The target is a metallophosphoesterase family protein from Bacillota.

Target sequence: MTKICALSDLHGHLPKIEPCELVLIAGDIVPLHIQFSNSEATIWFLNTFAKWIDSLPCDTVIMIAGNHDKLIERASFIAHAVENMTNFKLIYLSGTTYEYVAENLKHYKIYGSPFCHKFGNWSFMQSEEWLKGYYDNIPEDTDIILTHDTPMLGDLDLLPPSQWNPKAIHAGGKSLADAICRVKPRYVFCGHLHTCKDKYLKLDSTEIYNVSILDNEYKEIYKPLYLNI

Starting binder sequence: MKRKRKKKKSTEEERAEVKEQLKVAEKIISELSKKDKGGLSWLLKIIIEAMKGMLEKIDIYQLDKDDPLIKKLMKLYEEYKKKE

Backbone model:
């Protein structure tokens, strides 16, 4: 068994992590108040964030960006600089895979994507049609999908009623949902939608977790998720 | 190993992406240089080395060596090297 930790939508919150082999970060990492300043976000990633990664009691950290990580969309070299500073303890994924070899020598193929279906003018947003073609590149033998977007599956994407919409609505990504159903990975870790009805769905043999740690007011209300896989 | 998705982009799209990153790098270097003298030198080194890595691939990305941004970045790197 391999102990892993998954979390997302950090927005500058860098929680204490219990010892594990692998940490998965599903995007939205940079503090909100600096997300639009290239220089301040750079300092934060290369100093504060890199130090936090080095301090984690784990072997490997795999991260993707999210729709609030504007610097990374424009300047992915910053993410690669953090990889180098951490001696590749941090691995950055963007439409790519990483083969993790656990201590028990089991192999996990992990695909990571920062993209969300378009609902505004945020970073890493694309139309459902573009995403359909993009997700066709997910290898069929992928074990874990790490994605920022929330898939349109079950009630994972069901937002509660609000003053603007008196009915609950499904706000997830359809192309992502279709890709998950095609690939049938063992696990999916996602984020993006903080207050949906459900944070977990088992779809046949696939276990899907929304691992966001903040509420809609960006207050830390959830703990990182720990699993033995 | 990166996937075939990146190979599907046209050379022009790949070039535009590299130019955007170099443009962001130039702005970051400029802002950090203004803010501070000794305390941020290690950050500047990291950014300049990343910039150098991108510039060394000029032929691969088919970047125009006479482009004002490229000339400015090459000059900035040479000035940085002299301070070492």
């Amino acid at each position: 068994m391999t102990k892993i930790c998954a979390l997302s939508d950090l927005h500058g919150h860098l929680p204490k992590i219990e010892p594990c082999e692998l940490v998965l970060i599903a995007g939205d990492i940079v503090p909100l108040h600096i997300q639009f300043s290239n220089s301040e976000a750079t300092i934060w990633f290369l100093n504060t964030f890199a130090k936090w990664i080095d301090s984690l009691p784990c072997d490997t950290v795999i991260m993707i960006a999210g729709n609030h990580d504007k610097l990374i969309e424009r300047a992915s070299f910053i993410a690669h600089a953090v990889e180098n500073m951490t001696n590749f303890k941090l691995i950055y994924l963007s439409g790519t895979t990483y083969e993790y070899v656990a201590e028990n020598l089991k192999h996990y193929k992990i695909y990571g994507s920062p993209f969300c279906h378009k609902f505004g003018n945020w970073s890493f947003m694309q139309s459902e049609e573009w995403l359909k073609g993009y997700y066709d590149n997910i290898p069929e033998d992928t074990d874990i999908i790490l994605t920022h977007d929330t898939p349109m599956l079950g009630d994972l994407d069901l937002l509660p009623p609000s003053q603007w919409n008196p009915k609950a609505i499904h706000a997830g990504g359809k192309s992502l949902a279709d890709a998950i159903c095609r690939v049938k990975p063992r696990y999916v870790f996602c984020g993006h939608l903080h207050t949906c009805k459900d944070k977990y769905l088992k779809l046949d043999s696939t276990e899907i977790y929304n691992v966001s740690i903040l509420d809609n007011e960006y207050k830390e209300i959830y703990k990182p998720l720990y699993l033995n896989i | 190993m990166k996937r075939k998705r990146k190979k599907k982009k046209s050379t022009e799209e790949e070039r535009a992406e590299v130019k955007e990153q170099l443009k962001v790098a130039e702005k970051i270097i400029s802002e950090l240089s203004k803010k501070d003298k000794g305390g941020l030198s290690w950050l500047l080194k990291i950014i300049i080395e990343a910039m150098k890595g991108m510039l060394e691939k000029i032929d691969i990305y088919q970047l125009d060596k006479d482009d004002p941004l490229i000339k400015k970045l090459m000059k900035l790197y040479e000035e940085y090297k002299k301070k070492e």

All structures and binding outcomes here were predicted by computer, and none was measured in an experiment.

## Positions 21, 24 and 31

The first mutant put valine in place of the binder's Gln21 and tyrosine in place of both Val24 and Glu31. Predicted binding was far weaker. In the starting design, these first-helix residues had held distinct spots on the target: Gln21 hydrogen-bonded to Ser76 and the Phe77 backbone, Val24 lay against Arg74 and Ala75, and Glu31 hydrogen-bonded to Ser39. The mutant could not be placed reliably, so lost hydrogen bonds and crowding were only possible causes. The starting design remained the incumbent, the best so far.

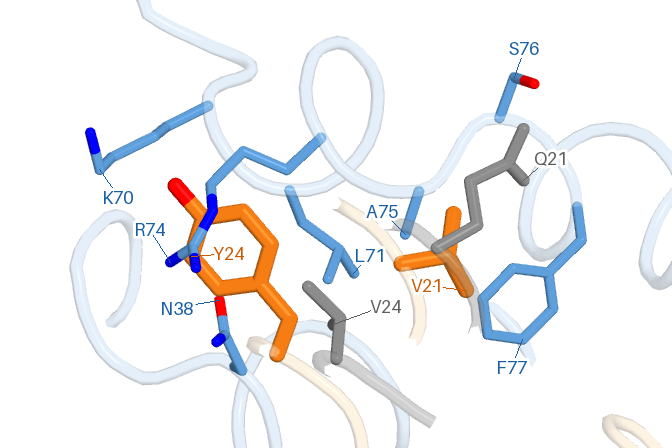
Tyrosine at binder position 24 and valine at 21, overlaid on the earlier pose near target Arg74 to Phe77, with old side chains gray, new ones orange and target residues blue. Only one of the repeated predictions is pictured each time, with dashes for its possible hydrogen bonds; some don't hold up in repeat predictions, and the text doesn't count them.

## Positions 20, 50 and 54

With tryptophan in place of Glu20 and Met54, and leucine in place of Ala50, predicted affinity decreased sharply. Glu20 had formed a salt bridge with the target's Arg74, while Ala50 and Met54, on the binder's second helix, had rested against target Phe77. No trustworthy pose emerged. Removing the charge or adding bulk around the ring could each have been responsible.

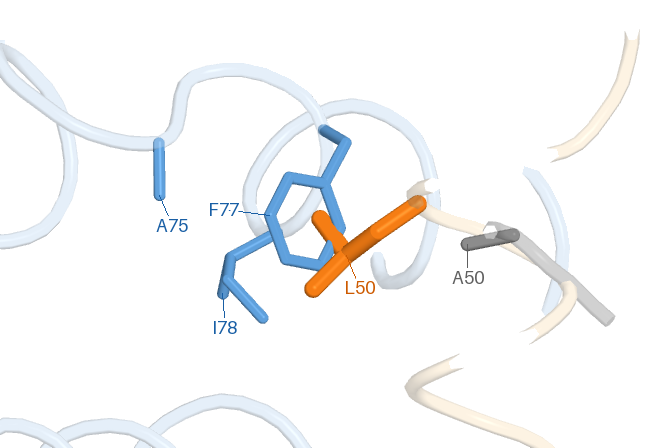
Leucine at binder position 50, overlaid on the earlier pose beside target Ala75, Phe77 and Ile78.

## Positions 36, 54 and 77

Glycine in place of the binder's Asp36, glutamate in place of Met54 and arginine in place of Tyr77 were together predicted to be very harmful. Only position 54 contacted the target steadily, and its glutamate kept Phe77 while adding a hydrogen bond to His80. However, the binder shifted, and Gln21 and Glu31 each lost a hydrogen bond. The new contact apparently could not make up for the displacement.

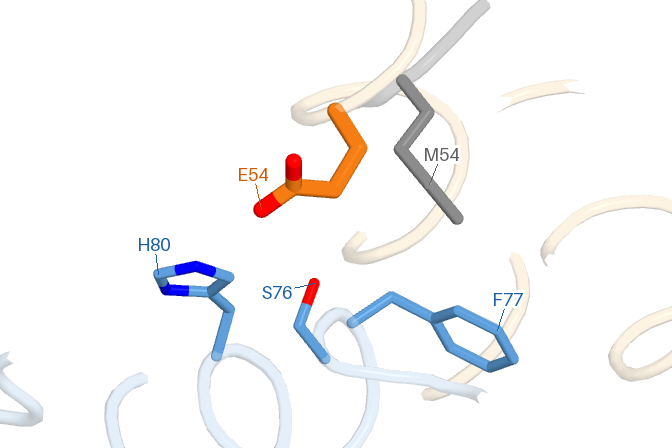
Glutamate at binder position 54 near target Ser76, Phe77 and His80, with the old binder overlaid on the new pose.

## Positions 5 and 24

Phenylalanine in place of Arg5 and aspartate in place of Val24 made the modelled interaction weaker. Phe5 lost the arginine's faint contact with target Asn137. Asp24 traded valine's packing for a salt bridge with target Arg74, but the pose moved and Gln21 lost its hydrogen bonds to the target backbone. A snug nonpolar fit may have mattered more here than a charge pair.

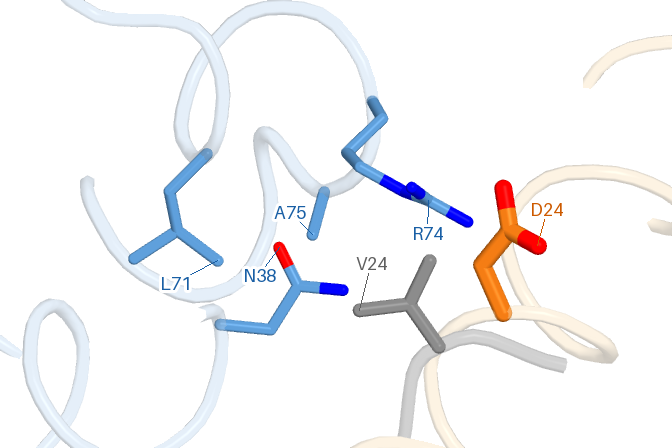
Aspartate at binder position 24 among target Asn38, Leu71, Arg74 and Ala75.

## Positions 26, 42 and 63

This mutant had leucine in place of Glu26, lysine in place of Trp42 and isoleucine in place of Leu63. Predicted affinity decreased. Of the three, only the second helix's Trp42 had engaged the target, covering Leu46 and Asn47. Lysine held neither, the binder shifted, and Glu20 lost its salt bridge. Losing the broad aromatic surface was the likeliest cause.

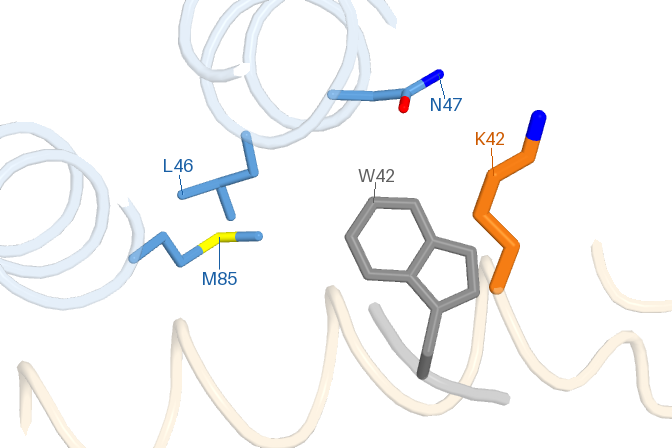
Lysine at binder position 42 near target Leu46, Asn47 and Met85.

## Positions 20, 31 and 46

Lysine in place of Glu20, leucine in place of Glu31 and threonine in place of Ile46 left predicted binding much weaker, with no dependable pose. Each mutation threatened a contact: lysine could repel target Arg74, leucine could not hydrogen-bond to Ser39, and threonine offered less nonpolar surface to the target's Leu46 and Met85. Their effects could not be separated.

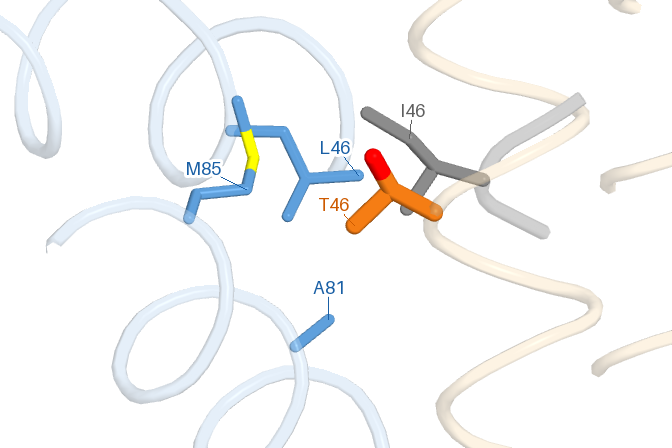
Threonine at binder position 46 near target Leu46, Ala81 and Met85.

## Positions 1 and 27

With leucine in place of Met1 and glutamate in place of Lys27, the modelled interaction got stronger. Position 1 made no lasting contact in either form. On the first helix, Lys27 had held a positive charge close to the target's Arg74, whereas Glu27 formed a salt bridge with it and hydrogen-bonded to target Asn38. Turning repulsion into attraction probably explained the gain. This mutant became the incumbent, carrying both mutations forward.

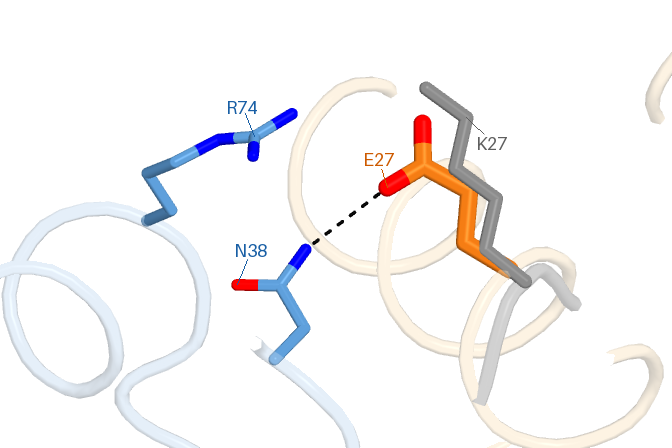
Glutamate at binder position 27 beside target Asn38 and Arg74.

## Positions 6, 20 and 51

Glutamate in place of Lys6, alanine in place of Glu20 and isoleucine in place of Met51 were predicted to be harmless, leaving binding about level. In a loop near the binder's N-terminus, Lys6 had only grazed target Asn137. Glu6 packed against Thr97, Asn137 and Pro139 and hydrogen-bonded to Thr97, while Ile51 reached target Phe77. Ala20, however, gave up the salt bridge to Arg74. Gains and losses may have cancelled, and the incumbent stayed.

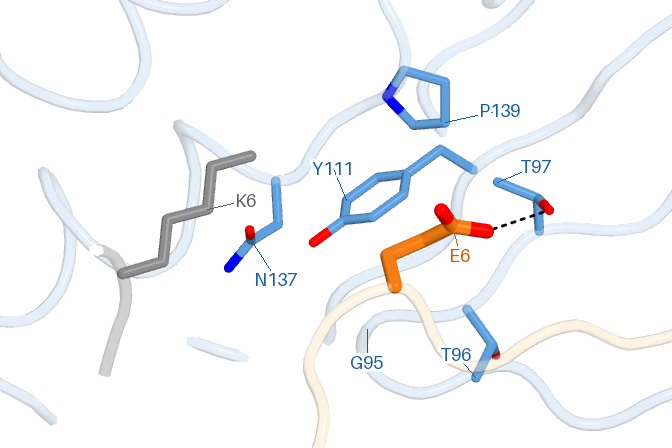
Glutamate at binder position 6 near target Thr97, Asn137 and Pro139, with the old binder overlaid on the new pose.

## Positions 6 and 20

Aspartate in place of Lys6, again with alanine in place of Glu20, decreased predicted affinity. Ala20 only brushed target Arg74, and this time position 6 found no stable partner. Aspartate is one methylene shorter than glutamate and may have lacked the reach to offset the missing salt bridge.

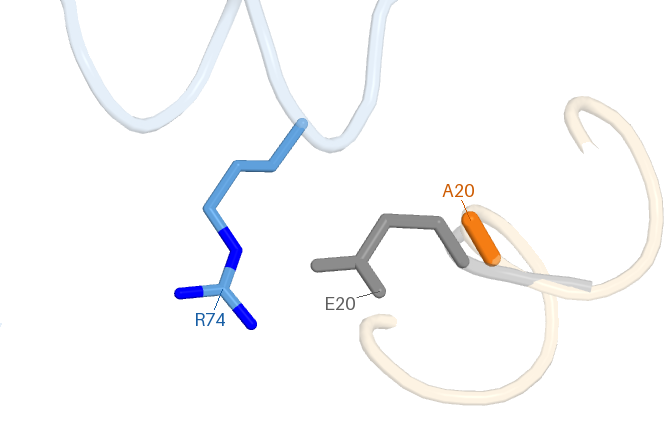
Alanine at binder position 20 near target Arg74.

## Positions 7, 35 and 81

Glycine in place of Lys7, methionine in place of Lys35 and arginine in place of Lys81 were predicted to be harmful as a set. The two loop residues, Gly7 and Met35, made only glancing contact with the target, and third-helix Arg81 made no steady one. Glu27 lost its salt bridge to target Arg74, but the local contacts did not explain why.

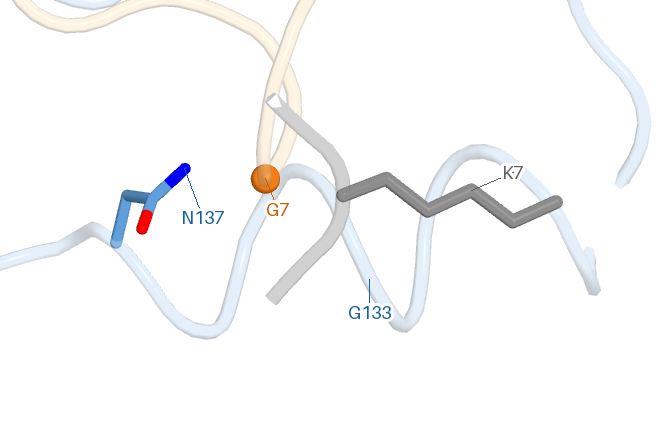
Glycine at binder position 7 near target Gly133 and Asn137.

## Positions 31 and 32

Predicted binding was weaker with glutamine in place of Glu31 and phenylalanine in place of Leu32. Gln31 still lay against target Ser39 but no longer hydrogen-bonded to it. Phe32 kept leucine's contact with target Ile43 and also reached Ser39. A charged carboxylate generally accepts hydrogen bonds more strongly than an amide, which may have mattered, although the larger ring could also have contributed.

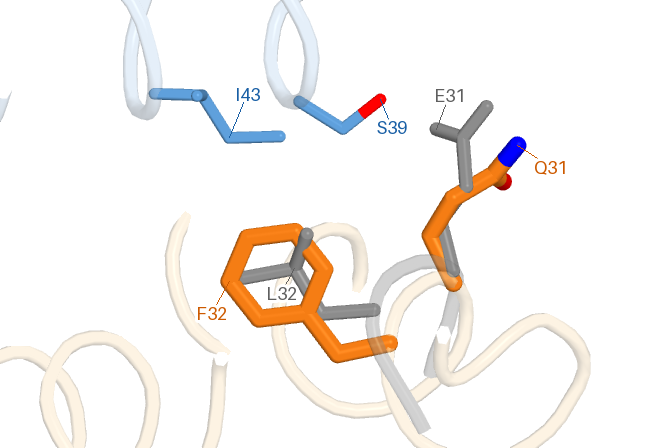
Glutamine and phenylalanine at binder positions 31 and 32 beside target Ser39 and Ile43.

## Positions 28, 40 and 47

Aspartate in place of Ile28, glutamate in place of Leu40 and leucine in place of Ile47 made the modelled interaction far weaker. Ile28 had packed against target Asn38 and Thr42, Leu40 had skimmed Ile43, and Ile47 had met Phe77. No reliable pose was found. Burying charge at formerly nonpolar positions was a plausible cause, since carboxylates are costly to strip of water.

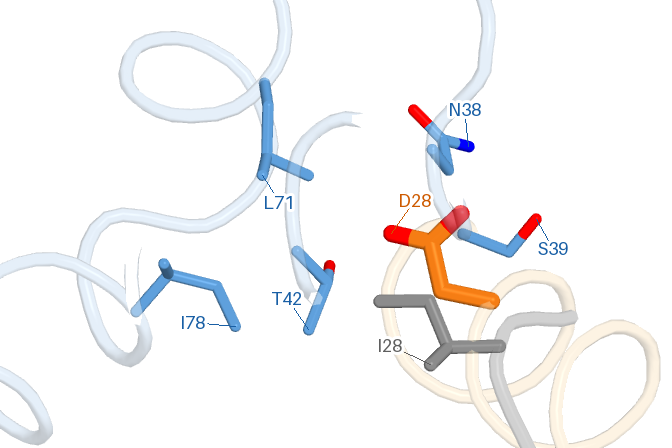
Aspartate at binder position 28, overlaid on the earlier pose near target Asn38, Ser39 and Thr42.

## Positions 24 and 32

Proline in place of Val24, with phenylalanine in place of Leu32, decreased predicted affinity greatly. Val24 had nestled among target Asn38, Arg74 and Ala75, and Leu32 against Ile43, but the mutant's placement was uncertain. Because Phe32 had appeared in a milder loss, suspicion fell on proline, which lacks the backbone hydrogen that a helix needs.

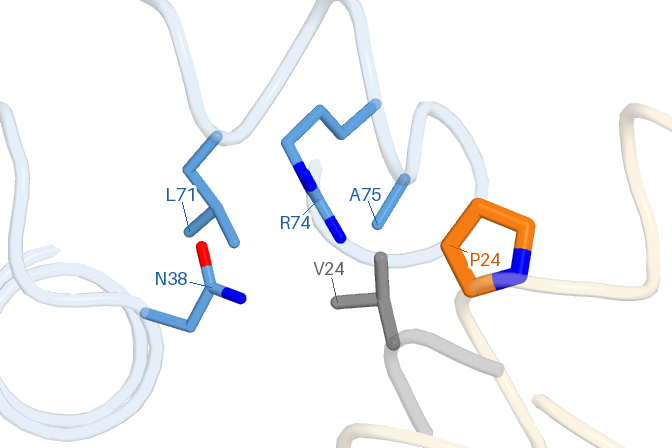
Proline at binder position 24 near target Asn38, Leu71, Arg74 and Ala75.

## Positions 25, 40 and 43

Leucine in place of Ala25, alanine in place of Leu40 and glutamine in place of Leu43 gave weaker predicted binding. Leu25 still met target Phe77, though the binder's Gln21 lost its hydrogen bond to that residue's backbone. Ala40 and Gln43 both lost touch with the target's Ile43, with Gln43 retaining only Leu46. Thinner nonpolar cover on this patch may have been part of the cost.

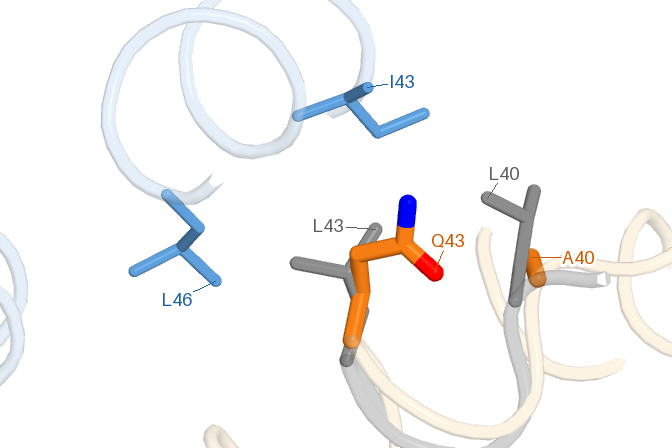
Alanine and glutamine at binder positions 40 and 43 near target Ile43 and Leu46.

## Positions 4, 20 and 43

The modelled interaction got weaker with tyrosine in place of Lys4, aspartate in place of Glu20 and methionine in place of Leu43. Tyr4 just reached target Thr96, and Met43 kept leucine's contacts while adding Asn47. The shorter Asp20 retained the salt bridge to target Arg74 but not the packing. Glu27 also lost its salt bridge and Glu31 its hydrogen bond, suggesting that these polar contacts were sensitive to small changes in shape.

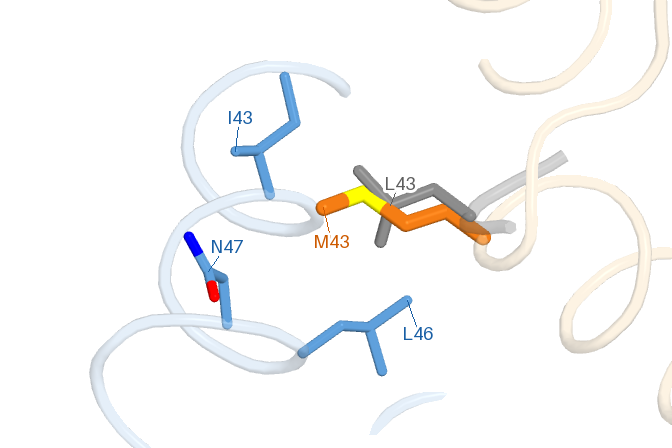
Methionine at binder position 43 beside target Ile43, Leu46 and Asn47.

## Positions 27 and 42

Lysine in place of Glu27 and glutamate in place of Trp42 were jointly predicted to be harmful. The restored lysine gave up the bonds to target Asn38 and Arg74. Glu42 lost all of tryptophan's packing against target Leu46, Asn47 and Met85. Neither charge tried at position 42 had held this largely nonpolar surface.

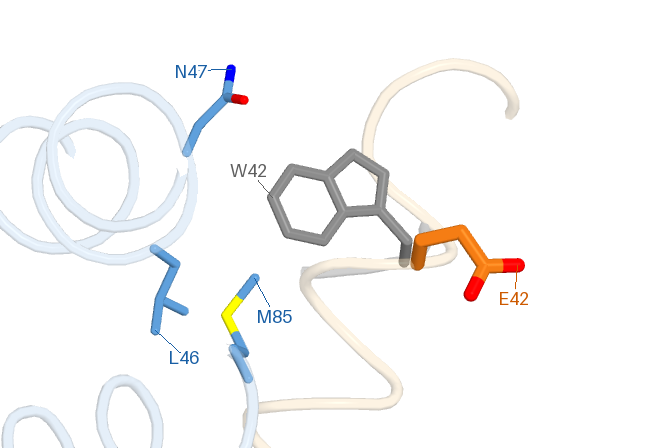
Glutamate at binder position 42 near target Leu46, Asn47 and Met85.

## Positions 6, 7 and 51

With glutamate in place of Lys6, glycine in place of Lys7 and isoleucine in place of Met51, predicted affinity increased, and the mutant became the incumbent. Glu6 packed among target Thr96, Thr97, Tyr111, Asn137 and Pro139, hydrogen-bonded to Thr97, and made a backbone hydrogen bond with Gly95. The binder's Lys2 also paired its backbone with target Glu99. Gly7 only grazed Asn137 and Ile51 had no steady contact. Unlike the earlier Glu6 mutant, this one kept Glu20, and glycine's flexibility may have helped the loop settle, though no mutation was tested alone.

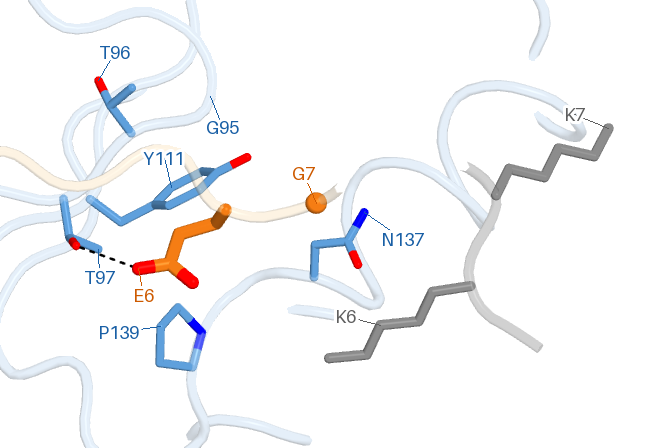
Glutamate and glycine at binder positions 6 and 7 near target Gly95 to Thr97, Tyr111, Asn137 and Pro139, with the old binder overlaid on the new pose.

## The resulting design

This last mutant was the best overall, with far stronger predicted binding than the starting design and a confidently modelled interface. It carried Leu1, Glu6, Gly7, Glu27 and Ile51.

Final binder sequence: LKRKREGKKSTEEERAEVKEQLKVAEEIISELSKKDKGGLSWLLKIIIEAIKGMLEKIDIYQLDKDDPLIKKLMKLYEEYKKKE

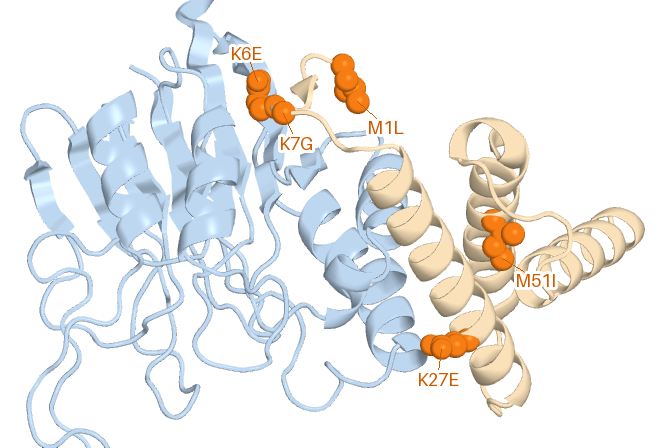
The whole final complex, with the target pale blue, the binder pale orange and side chains that differ from the start as orange spheres.

On the binder's first helix, the predictions favored glutamates at 20 and 27 to pair with target Arg74, glutamine at 21 for Ser76 and the neighboring backbone, and glutamate at 31 for Ser39. Between them, they favored nonpolar Val24 and Ile28. On the second helix, Trp42, Leu43 and Ile46 covered the patch around the target's Leu46, while Ile47 and the small Ala50 met target Phe77. Near the N-terminus, they favored glutamate over aspartate at 6, in a segment that paired its backbone with the target's Gly95, Thr97 and Glu99.

Because mutations always came in groups, the warnings are inferences. The predictions argued against positive charge facing Arg74, charged or polar replacements at the nonpolar positions, proline within the first helix and extra bulk around Phe77. Above all, they favored new contacts that left the existing hydrogen bonds and salt bridges in place.